The surface of the target that the binder covers has three parts: a helix carrying D86, L89, E90 and R93, a neighboring strand running from F108 to V112, and the flexible start of the chain around F3, F4 and S5. The target is PurS, a subunit of the purine-synthesis enzyme phosphoribosylformylglycinamidine synthase, from Propionibacteriaceae. The binder is a nanobody, a single antibody domain that grips mainly through three loops, CDR1 to CDR3. Numbers simply count along each chain shown.

All structures and binding effects described here are computed predictions; none has been measured.

Target sequence: MGFFSRSKSNKSADNNKSSQQEQVAPGQVSETDRAKRVVVNVMPKPEILDPQGKAVSASLRRLGYEGLSVRQGKRFEIEVEGEITDERLEQIRHAAETLLANTVIEKFDVTVEMA

Starting binder: QVQLVESGGGLVQAGGSLRLSCAASGRTVVILAMGWFRQAPGKEREIVGAIFVFGRKTYYADSVRGRVTISRDYAQNTVYLQMNSLKPEDTAVYYCAAETTWTSDTEVTEEQFDYWGQGTQVTVSS

Structure prediction before any mutation:
């Protein structure tokens, strides 16, 4: 699993040969071949005013859609070249914390998507 | 998607030790955290501890701090809960759980865990 991989290991980066192929059962696609990207969703914190969501909510009411409240966010789909390792995941989390979100007013989540 | 199988529960005397195991299998999502929860008869289920890919690497509830250790086995895709100095109040069903969506919250809650094992009984006799 990603969490139980080699992130805490004191290994050097000497795996330049990288395993040529993970063992794949006959007729099955390798897990490595299916992991394609990391998704970061960013939303305003619940206590923070969301002017764009409020504007959408008001427009929906004018169009006759009642009883709807909207909050707006951002979705980032991050294609990763090579293996999605724990180290890569931590780099992406850090980028999300420092670049993709303003953590004073926003929260974010991270998921790894399989193709 | 993810299947979690606990083992290692049983009857143990107060002051003794026990090691629980949780083997994870399944492949459609990547696991970002694993945790151990317990539910004693007549009580709400509570967290025991968790191990994470991000940020804080391990978390332990105050009620067990210093007596438990969460560790992992890379080769077997298994997480362990080592419990020492066991007390009768540690008697409970222990559940393994996994998180596939990590959030930037600071509080570890049951709602963050998407997949759950069947539970294993731990009974501590006096």
């Amino acid at each position: 699993m990603g969490f139980f991989s080699r992130s805490k290991s004191n290994k050097s980066a000497d795996n330049n040969k990288s395993s040529q192929q993970e063992q794949v059962a006959p007729g099955q696609v390798s897990e490595t071949d299916r992991a394609k990207r990391v998704v970061v969703n960013v939303m305003p914190k619940p206590e923070i005013l969301d002017p764009q969501g409020k504007a959408v909510s008001a427009s929906l009411r004018r169009l006759g859609y009642e009883g709807l409240s909207v909050r707006q966010g951002k979705r980032f789909e991050i294609e990763v070249e090579g293996e999605i390792t724990d180290e890569r995941l931590e780099q992406i989390r850090h980028a999300a914390e420092t670049l993709l979100a303003n953590t004073v007013i926003e929260k974010f989540d991270v998921t790894v998507e399989m193709a | 998607q993810v299947q979690l199988v606990e083992s290692g529960g049983g009857l143990v005397q107060a002051g003794g030790s026990l090691r629980l195991s949780c083997a994870a299998s399944g492949r459609t999502v990547v696991i970002l955290a694993m945790g151990w929860f317990r539910q004693a008869p007549g009580k709400e289920r509570e967290i025991v501890g968790a191990i994470f890919v991000f940020g804080r690497k391990t978390y332990y509830a105050d009620s067990v701090r210093g007596r438990v250790t969460i560790s992992r086995d890379y080769a077997q895709n298994t997480v362990y809960l080592q419990m020492n100095s066991l007390k009768p109040e540690d008697t409970a069903v222990y559940y393994c759980a996994a998180e596939t969506t990590w959030t930037s919250d600071t509080e570890v809650t049951e709602e963050q865990f998407d997949y759950w094992g069947q539970g294993t009984q731990v009974t501590v006799s006096s």

In the starting model, the binder's F54 (CDR2) lies over the helix, its W102 (CDR3) spans helix and strand, and its T101 and S104 (CDR3) bond to the strand. CDR1 and nearby framework residues meet the start of the target chain. Each mutant below is compared with the running best, which is at first this design.

## G55K

Q: Is the G55K mutant worse at binding the target than the running best, by prediction?

A: No, it is predicted to be better, and it becomes the running best. Position 55 is in CDR2, above the target's helix, where G55 only grazes E90. K55 lies against R93, and its backbone hydrogen-bonds to E90. Lysine and R93 are both positive, which should be a drawback, but the long side chain probably repays it by covering surface that glycine leaves bare. The binder also shifts slightly.

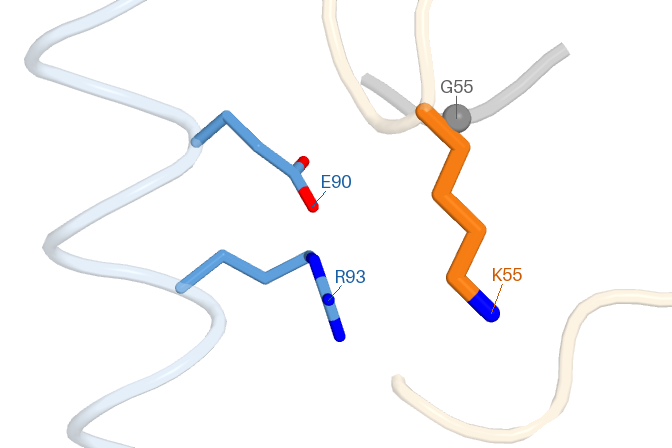
The G55K substitution beside target residues E90 and R93, with the old side chain gray, the new one orange, the target's residues blue, and the old binder laid onto the new pose. Dashes in these pictures mark polar contacts in a single prediction; the text counts only contacts that most of the models share.

## L32V

Q: Describe the change in predicted affinity resulting from L32V.

A: Predicted affinity falls by a large margin, so the running best stays. L32, in CDR1, makes only light contact with the target's L89, V110 and V112. V32 has no steady contact, and the whole binder is modelled in a different place. Such light contacts don't explain so large a loss, and the cause remains open.

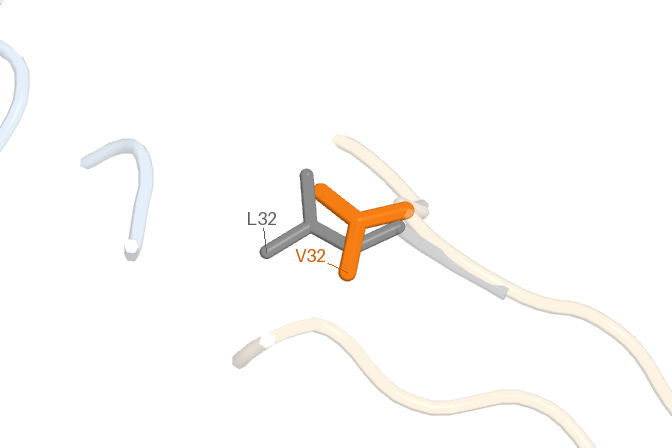
The L32V substitution, with the old binder laid onto the new pose and no target residue close enough to be drawn.

## F54L with E99Q

Q: I'd welcome your opinion on whether F54L and E99Q, made together, push the predicted affinity of the binder up or down.

A: Up, and this mutant is the new running best. In CDR2, F54 covers the target's L89, E90, R93 and V110. L54 keeps all of these except E90. In CDR3, neither E99 nor Q99 touches the target steadily. Leucine is still greasy enough to suit L89 and V110, but the contacts don't show why the pair improves, or which substitution deserves the credit.

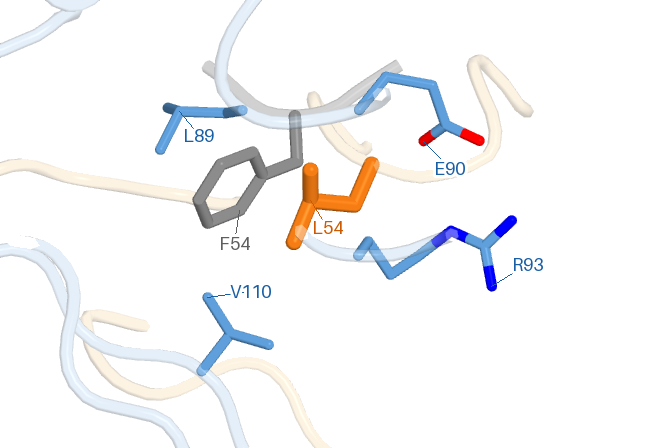
The F54L substitution beside target residues L89, E90, R93 and V110.

## T101S

Q: Is the T101S mutant worse at binding the target than the running best, by prediction?

A: Yes, it is predicted to be far worse, and it is not carried forward. T101, in CDR3, rests against the target's D109 and hydrogen-bonds to T111. S101 hydrogen-bonds to D109 instead, and the binder settles in a different pose. Serine keeps the hydroxyl but lacks threonine's methyl group, so lost packing is a likely part of the cause.

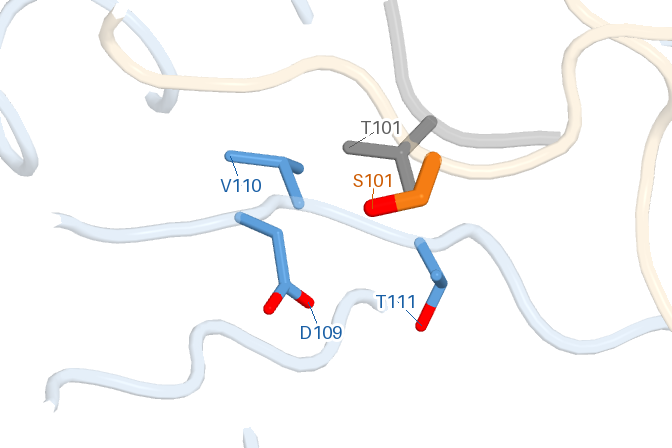
The T101S substitution near target residues D109, V110 and T111, with the old binder laid onto the new pose.

## L54V with K55L

Q: Describe the change in predicted affinity resulting from L54V and K55L together.

A: Predicted affinity falls, and the running best is unchanged. L54 covers the target's L89, R93 and V110; V54 keeps only R93, now with a backbone hydrogen bond to it. L55 still lies on R93 but loses K55's backbone bond to E90. New contacts from the binder's R56 to E90 and T103 to D109 don't make up the difference. Valine is probably too short to cover both L89 and V110, though the two substitutions can't be separated.

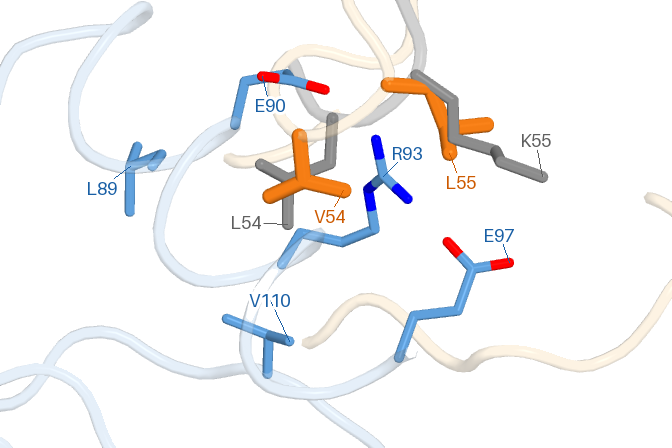
The L54V and K55L substitutions beside target residues L89, E90, R93, E97 and V110.

## V29R with S104G

Q: I'd welcome your opinion on whether V29R and S104G, made together, push the predicted affinity up or down.

A: Down, and far down, so the running best stays. V29, in CDR1, only brushes the target's G2 and M114, while R29 lies against T111. S104, in CDR3, pairs backbone to backbone with F108, and its side chain also bonds to F108's backbone. G104 has no steady contact. Glycine has no side chain to make that second bond, a plausible cause, and new backbone bonds from the binder's T28 to M114 and V30 to V112 don't compensate. The share due to V29R is unknown.

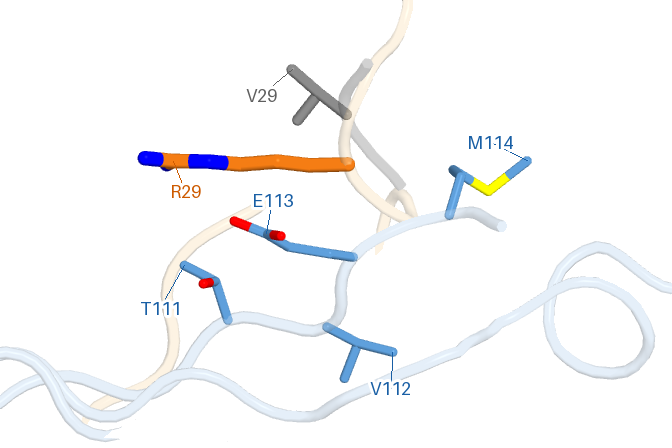
The V29R substitution near target residues T111, V112, E113 and M114, with the old binder laid onto the new pose.

## L54I with T101G

Q: Is the mutant carrying L54I and T101G worse at binding the target than the running best, by prediction?

A: Yes, it is predicted to be far worse, and it is dropped. The model gives no trustworthy placement for this mutant, so its new contacts can't be read. What is at stake is clear: L54's cover over the target's L89, R93 and V110, and T101's contact with D109 and bond to T111. Glycine can supply neither of the latter from a side chain, but I54 may share the blame.

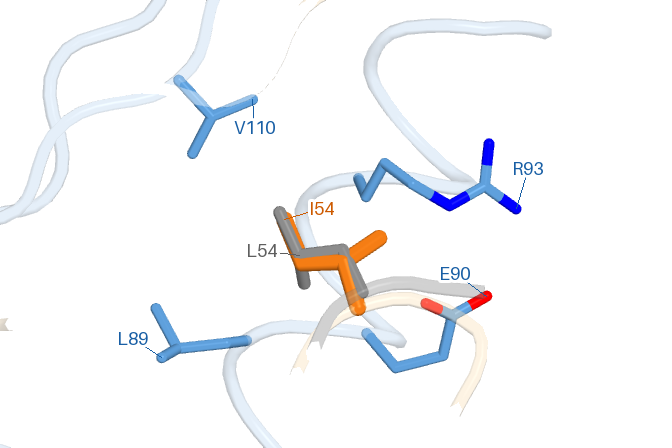
The L54I substitution beside target residues L89, E90, R93 and V110, with the mutant laid onto the earlier design's pose.

## T28I with W102R

Q: Describe the change in predicted affinity resulting from T28I and W102R together.

A: Predicted affinity falls steeply, and the running best stays. T28, in CDR1, barely meets the target's M114. W102, in CDR3, does much more: it covers R93, F108 and V110 and pairs with V110's backbone. Again the mutant has no reliable pose. Swapping a broad aromatic ring for a positive charge next to R93 probably hurts, although T28I is not ruled out.

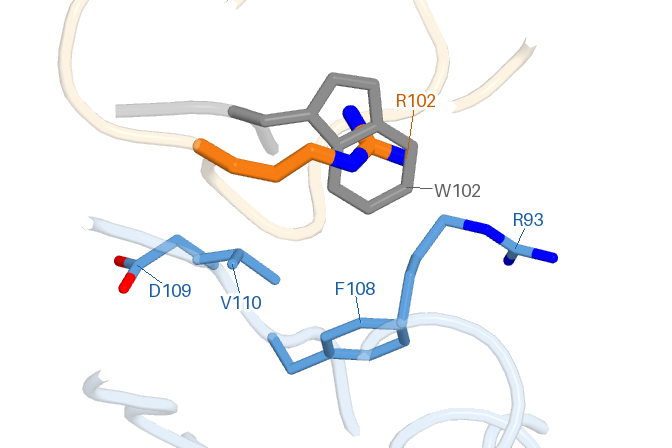
The W102R substitution beside target residues R93, F108, D109 and V110, with the mutant laid onto the earlier design's pose.

## V53D with T101A

Q: I'd welcome your opinion on whether V53D and T101A, made together, push the predicted affinity up or down.

A: Down, by a large margin; neither is kept. V53, in CDR2, rests on the target's D86. In the mutant's very different pose, D53 instead meets S30 and E31, with a hydrogen bond to E31's backbone. A101 only grazes D109, V110 and T111, and alanine cannot replace threonine's bond to T111. An acidic residue facing D86 would also be unwelcome, so either substitution could be responsible.

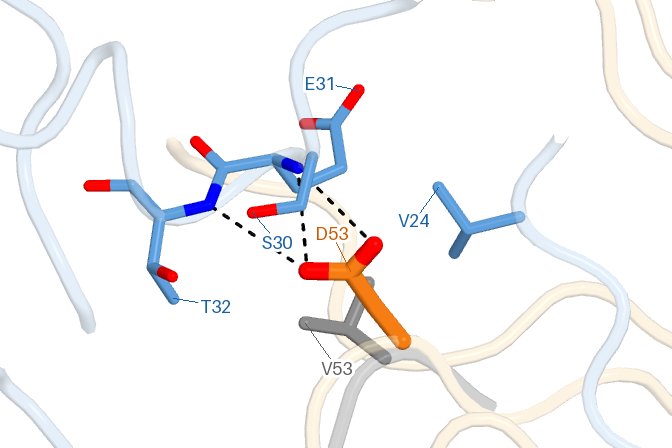
The V53D substitution near target residues V24, S30, E31 and T32, with the old binder laid onto the new pose.

## R27S with S104A

Q: Is the mutant carrying R27S and S104A worse at binding the target than the running best, by prediction?

A: Yes, it is predicted to be far worse, and the running best holds. R27, in CDR1, sits lightly by the target's E31, while S27 brushes M114. S104's bonds to F108 disappear, and A104 only grazes E90 and R93 in a different pose. Alanine lacks the hydroxyl that bonds to F108's backbone, a likely contributor, but the loss belongs to the pair.

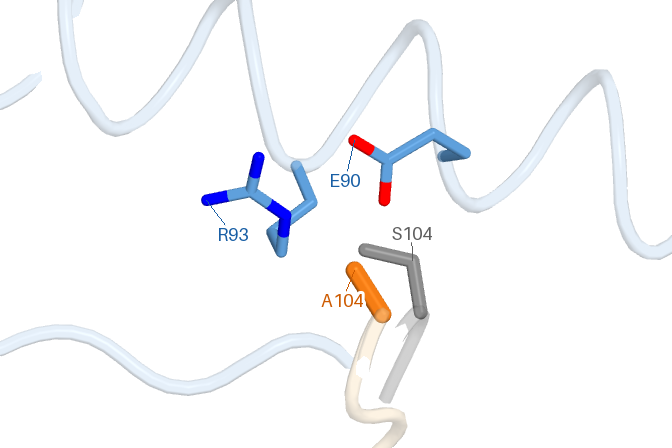
The S104A substitution near target residues E90 and R93, with the old binder laid onto the new pose.

## T28R with D105E

Q: Describe the change in predicted affinity resulting from T28R and D105E together.

A: Predicted affinity rises, and this mutant becomes the running best. T28 barely touches the target's M114, whereas R28 hydrogen-bonds to the backbone of A115. In CDR3, D105 scarcely reaches K107, but E105 packs against it and forms a salt bridge. Glutamate's extra length probably helps it meet the lysine, though the gain can't be divided between the two substitutions.

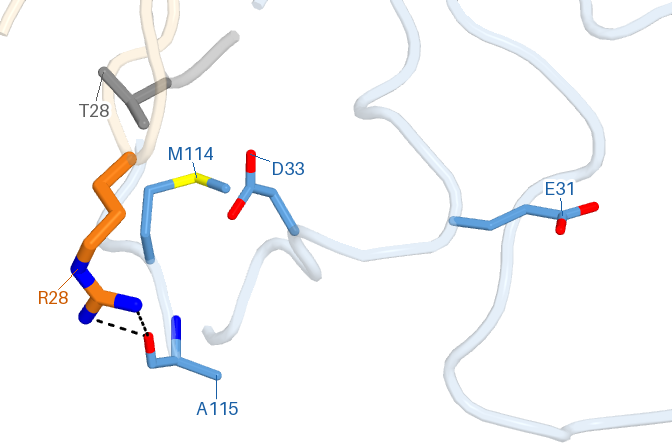
The T28R substitution near target residues E31, D33, M114 and A115.

## R28L with T101K

Q: I'd welcome your opinion on whether R28L and T101K, made together, push the predicted affinity up or down.

A: Down, and far down; the running best stays. L28 swaps the side-chain bond to the target's A115 for a backbone pairing with M114. K101 gains a salt bridge with D109 but loses the bond to T111. Elsewhere, the binder's I31, M34 and R72 come away from F3. The new charge pair evidently doesn't cover these losses, and neither substitution can be blamed alone.

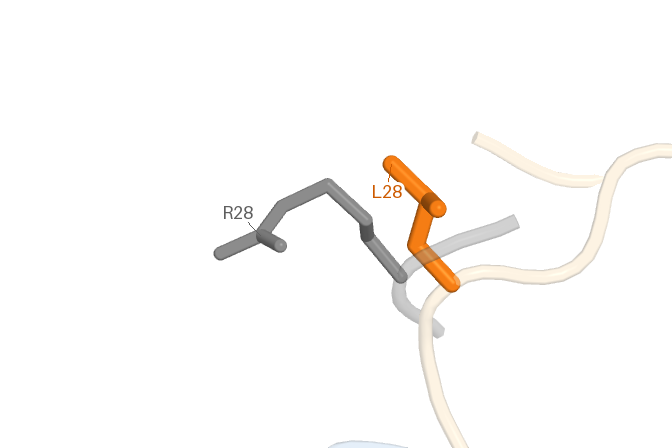
The R28L substitution, with the old binder laid onto the new pose and no target residue close enough to be drawn.

## T101W

Q: Is the T101W mutant worse at binding the target than the running best, by prediction?

A: Yes, it is predicted to be far worse, and it is discarded. W101 touches more of the target than T101 does, lying against N41, M43, K107, F108 and D109, but the bond to T111 is gone and the binder sits in a different pose. Tryptophan is probably too bulky for the original arrangement.

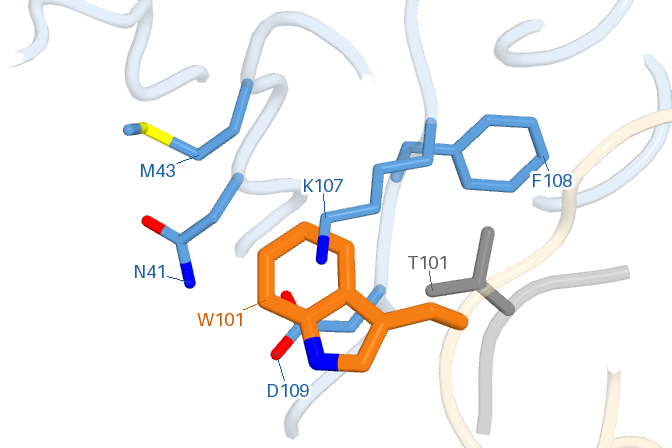
The T101W substitution beside target residues N41, M43, K107, F108 and D109, with the old binder laid onto the new pose.

## G26E

Q: Describe the change in predicted affinity resulting from G26E.

A: Predicted affinity holds about steady, so the running best is kept. G26, at the edge of CDR1, only brushes the target's M1, and E26 has no steady contact. R28's bond to A115 also vanishes, which suggests that this bond contributes little.

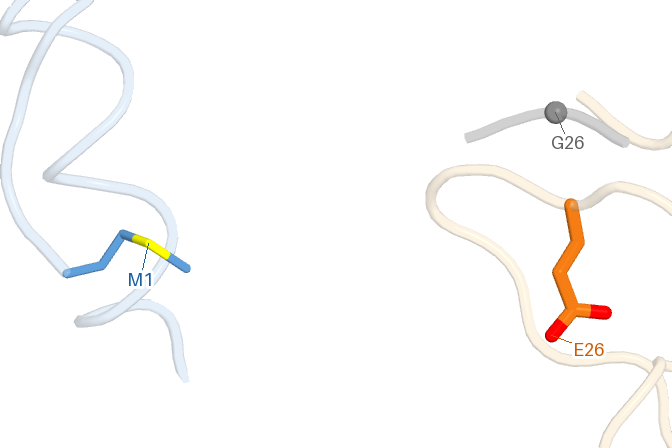
The G26E substitution near target residue M1.

## T101S, with R28 and E105 in place

Q: I'd welcome your opinion on whether T101S, now made in the newer running best, pushes the predicted affinity up or down.

A: Down, again by a large margin, and the running best stays. This time S101 keeps the hydrogen bond to the target's T111 but loses the packing on D109. The binder's I31, M34 and R72 also leave F3, while K55 gains a salt bridge with E97. The missing methyl group is again a reasonable suspect, since the bond to T111 alone doesn't rescue the mutant.

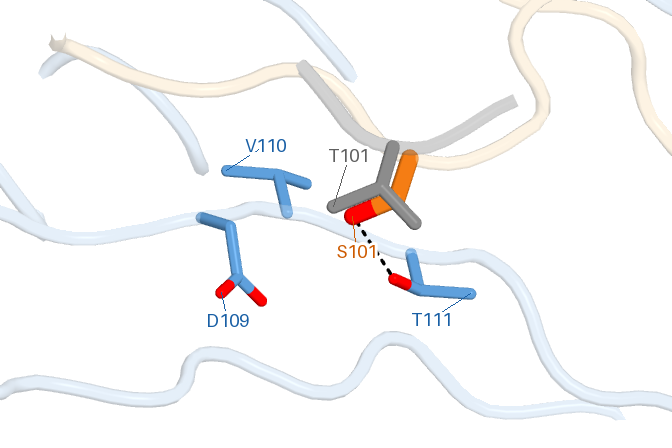
The T101S substitution in the newer design, beside target residues D109, V110 and T111.

## R27A

Q: Is the R27A mutant worse at binding the target than the running best, by prediction?

A: Yes, it is predicted to be worse, and R27 is retained. R27 lightly touches the target's M1, T32 and D33; A27 only grazes M114. The binder's I31 and M34 lose F3, and R28 loses A115, while V30 gains a backbone pairing with V112. Losing a positive charge near the acidic D33 may matter.

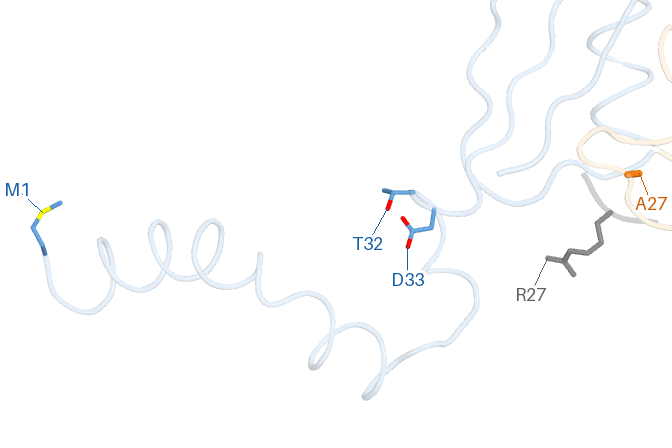
The R27A substitution near target residues M1, T32 and D33.

## L54A

Q: Describe the change in predicted affinity resulting from L54A.

A: Predicted affinity falls sharply, and L54 stays. A54 still meets the target's L89, and also E90, but gives up R93 and V110. K55's backbone bond to E90 goes too. Alanine is probably too small to fill the space between helix and strand.

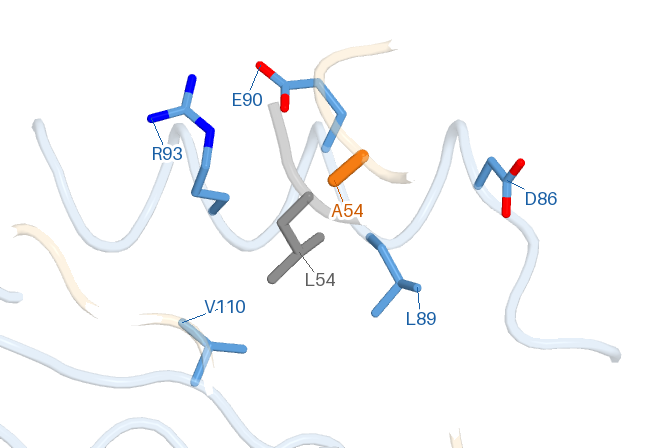
The L54A substitution beside target residues D86, L89, E90, R93 and V110.

## The overall best

The best design is therefore the T28R and D105E mutant, which also carries G55K, F54L and E99Q. It is predicted to bind far better than the starting binder.

Final binder: QVQLVESGGGLVQAGGSLRLSCAASGRRVVILAMGWFRQAPGKEREIVGAIFVLKRKTYYADSVRGRVTISRDYAQNTVYLQMNSLKPEDTAVYYCAAQTTWTSETEVTEEQFDYWGQGTQVTVSS

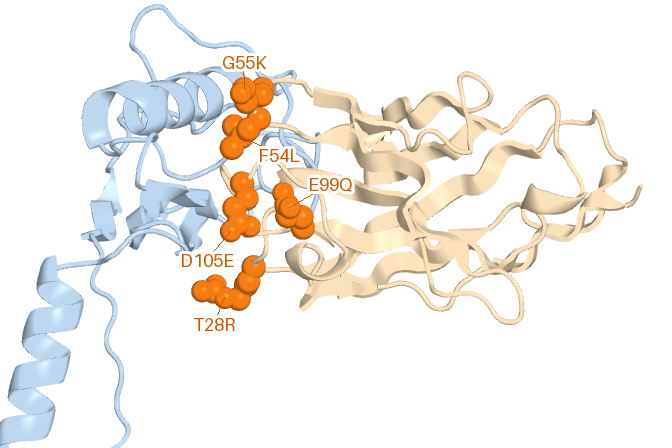
The whole final complex, with the target pale blue, the binder pale orange, and the side chains that differ from the start shown as orange spheres.

## What this target wants from a binder

The predictions favor a greasy, mid-sized side chain at position 54, over the target's L89, R93 and V110. Leucine serves well; alanine alone is much too small, and valine and isoleucine fare badly in company with other substitutions. At 55, lysine beats glycine by reaching over R93.

In CDR3, position 101 is the least forgiving. Threonine both packs on D109 and bonds to T111, and serine fails twice on its own, as does tryptophan; glycine, alanine and lysine fail in pairs. Keeping W102 as a broad aromatic and S104 as a small hydroxyl partner for F108 also looks wise, though both were tested only in pairs. A glutamate at 105 suits K107, and an arginine at 28 can reach A115, but their shared gain cannot be split, and the A115 bond seems dispensable.

In CDR1, the predictions favor keeping R27 near the target's acidic patch and L32 even though its contacts are slight. The things to avoid are shrinking 54, altering T101, and, more tentatively, placing an acid at 53 near D86 or a positive charge at 102 beside R93.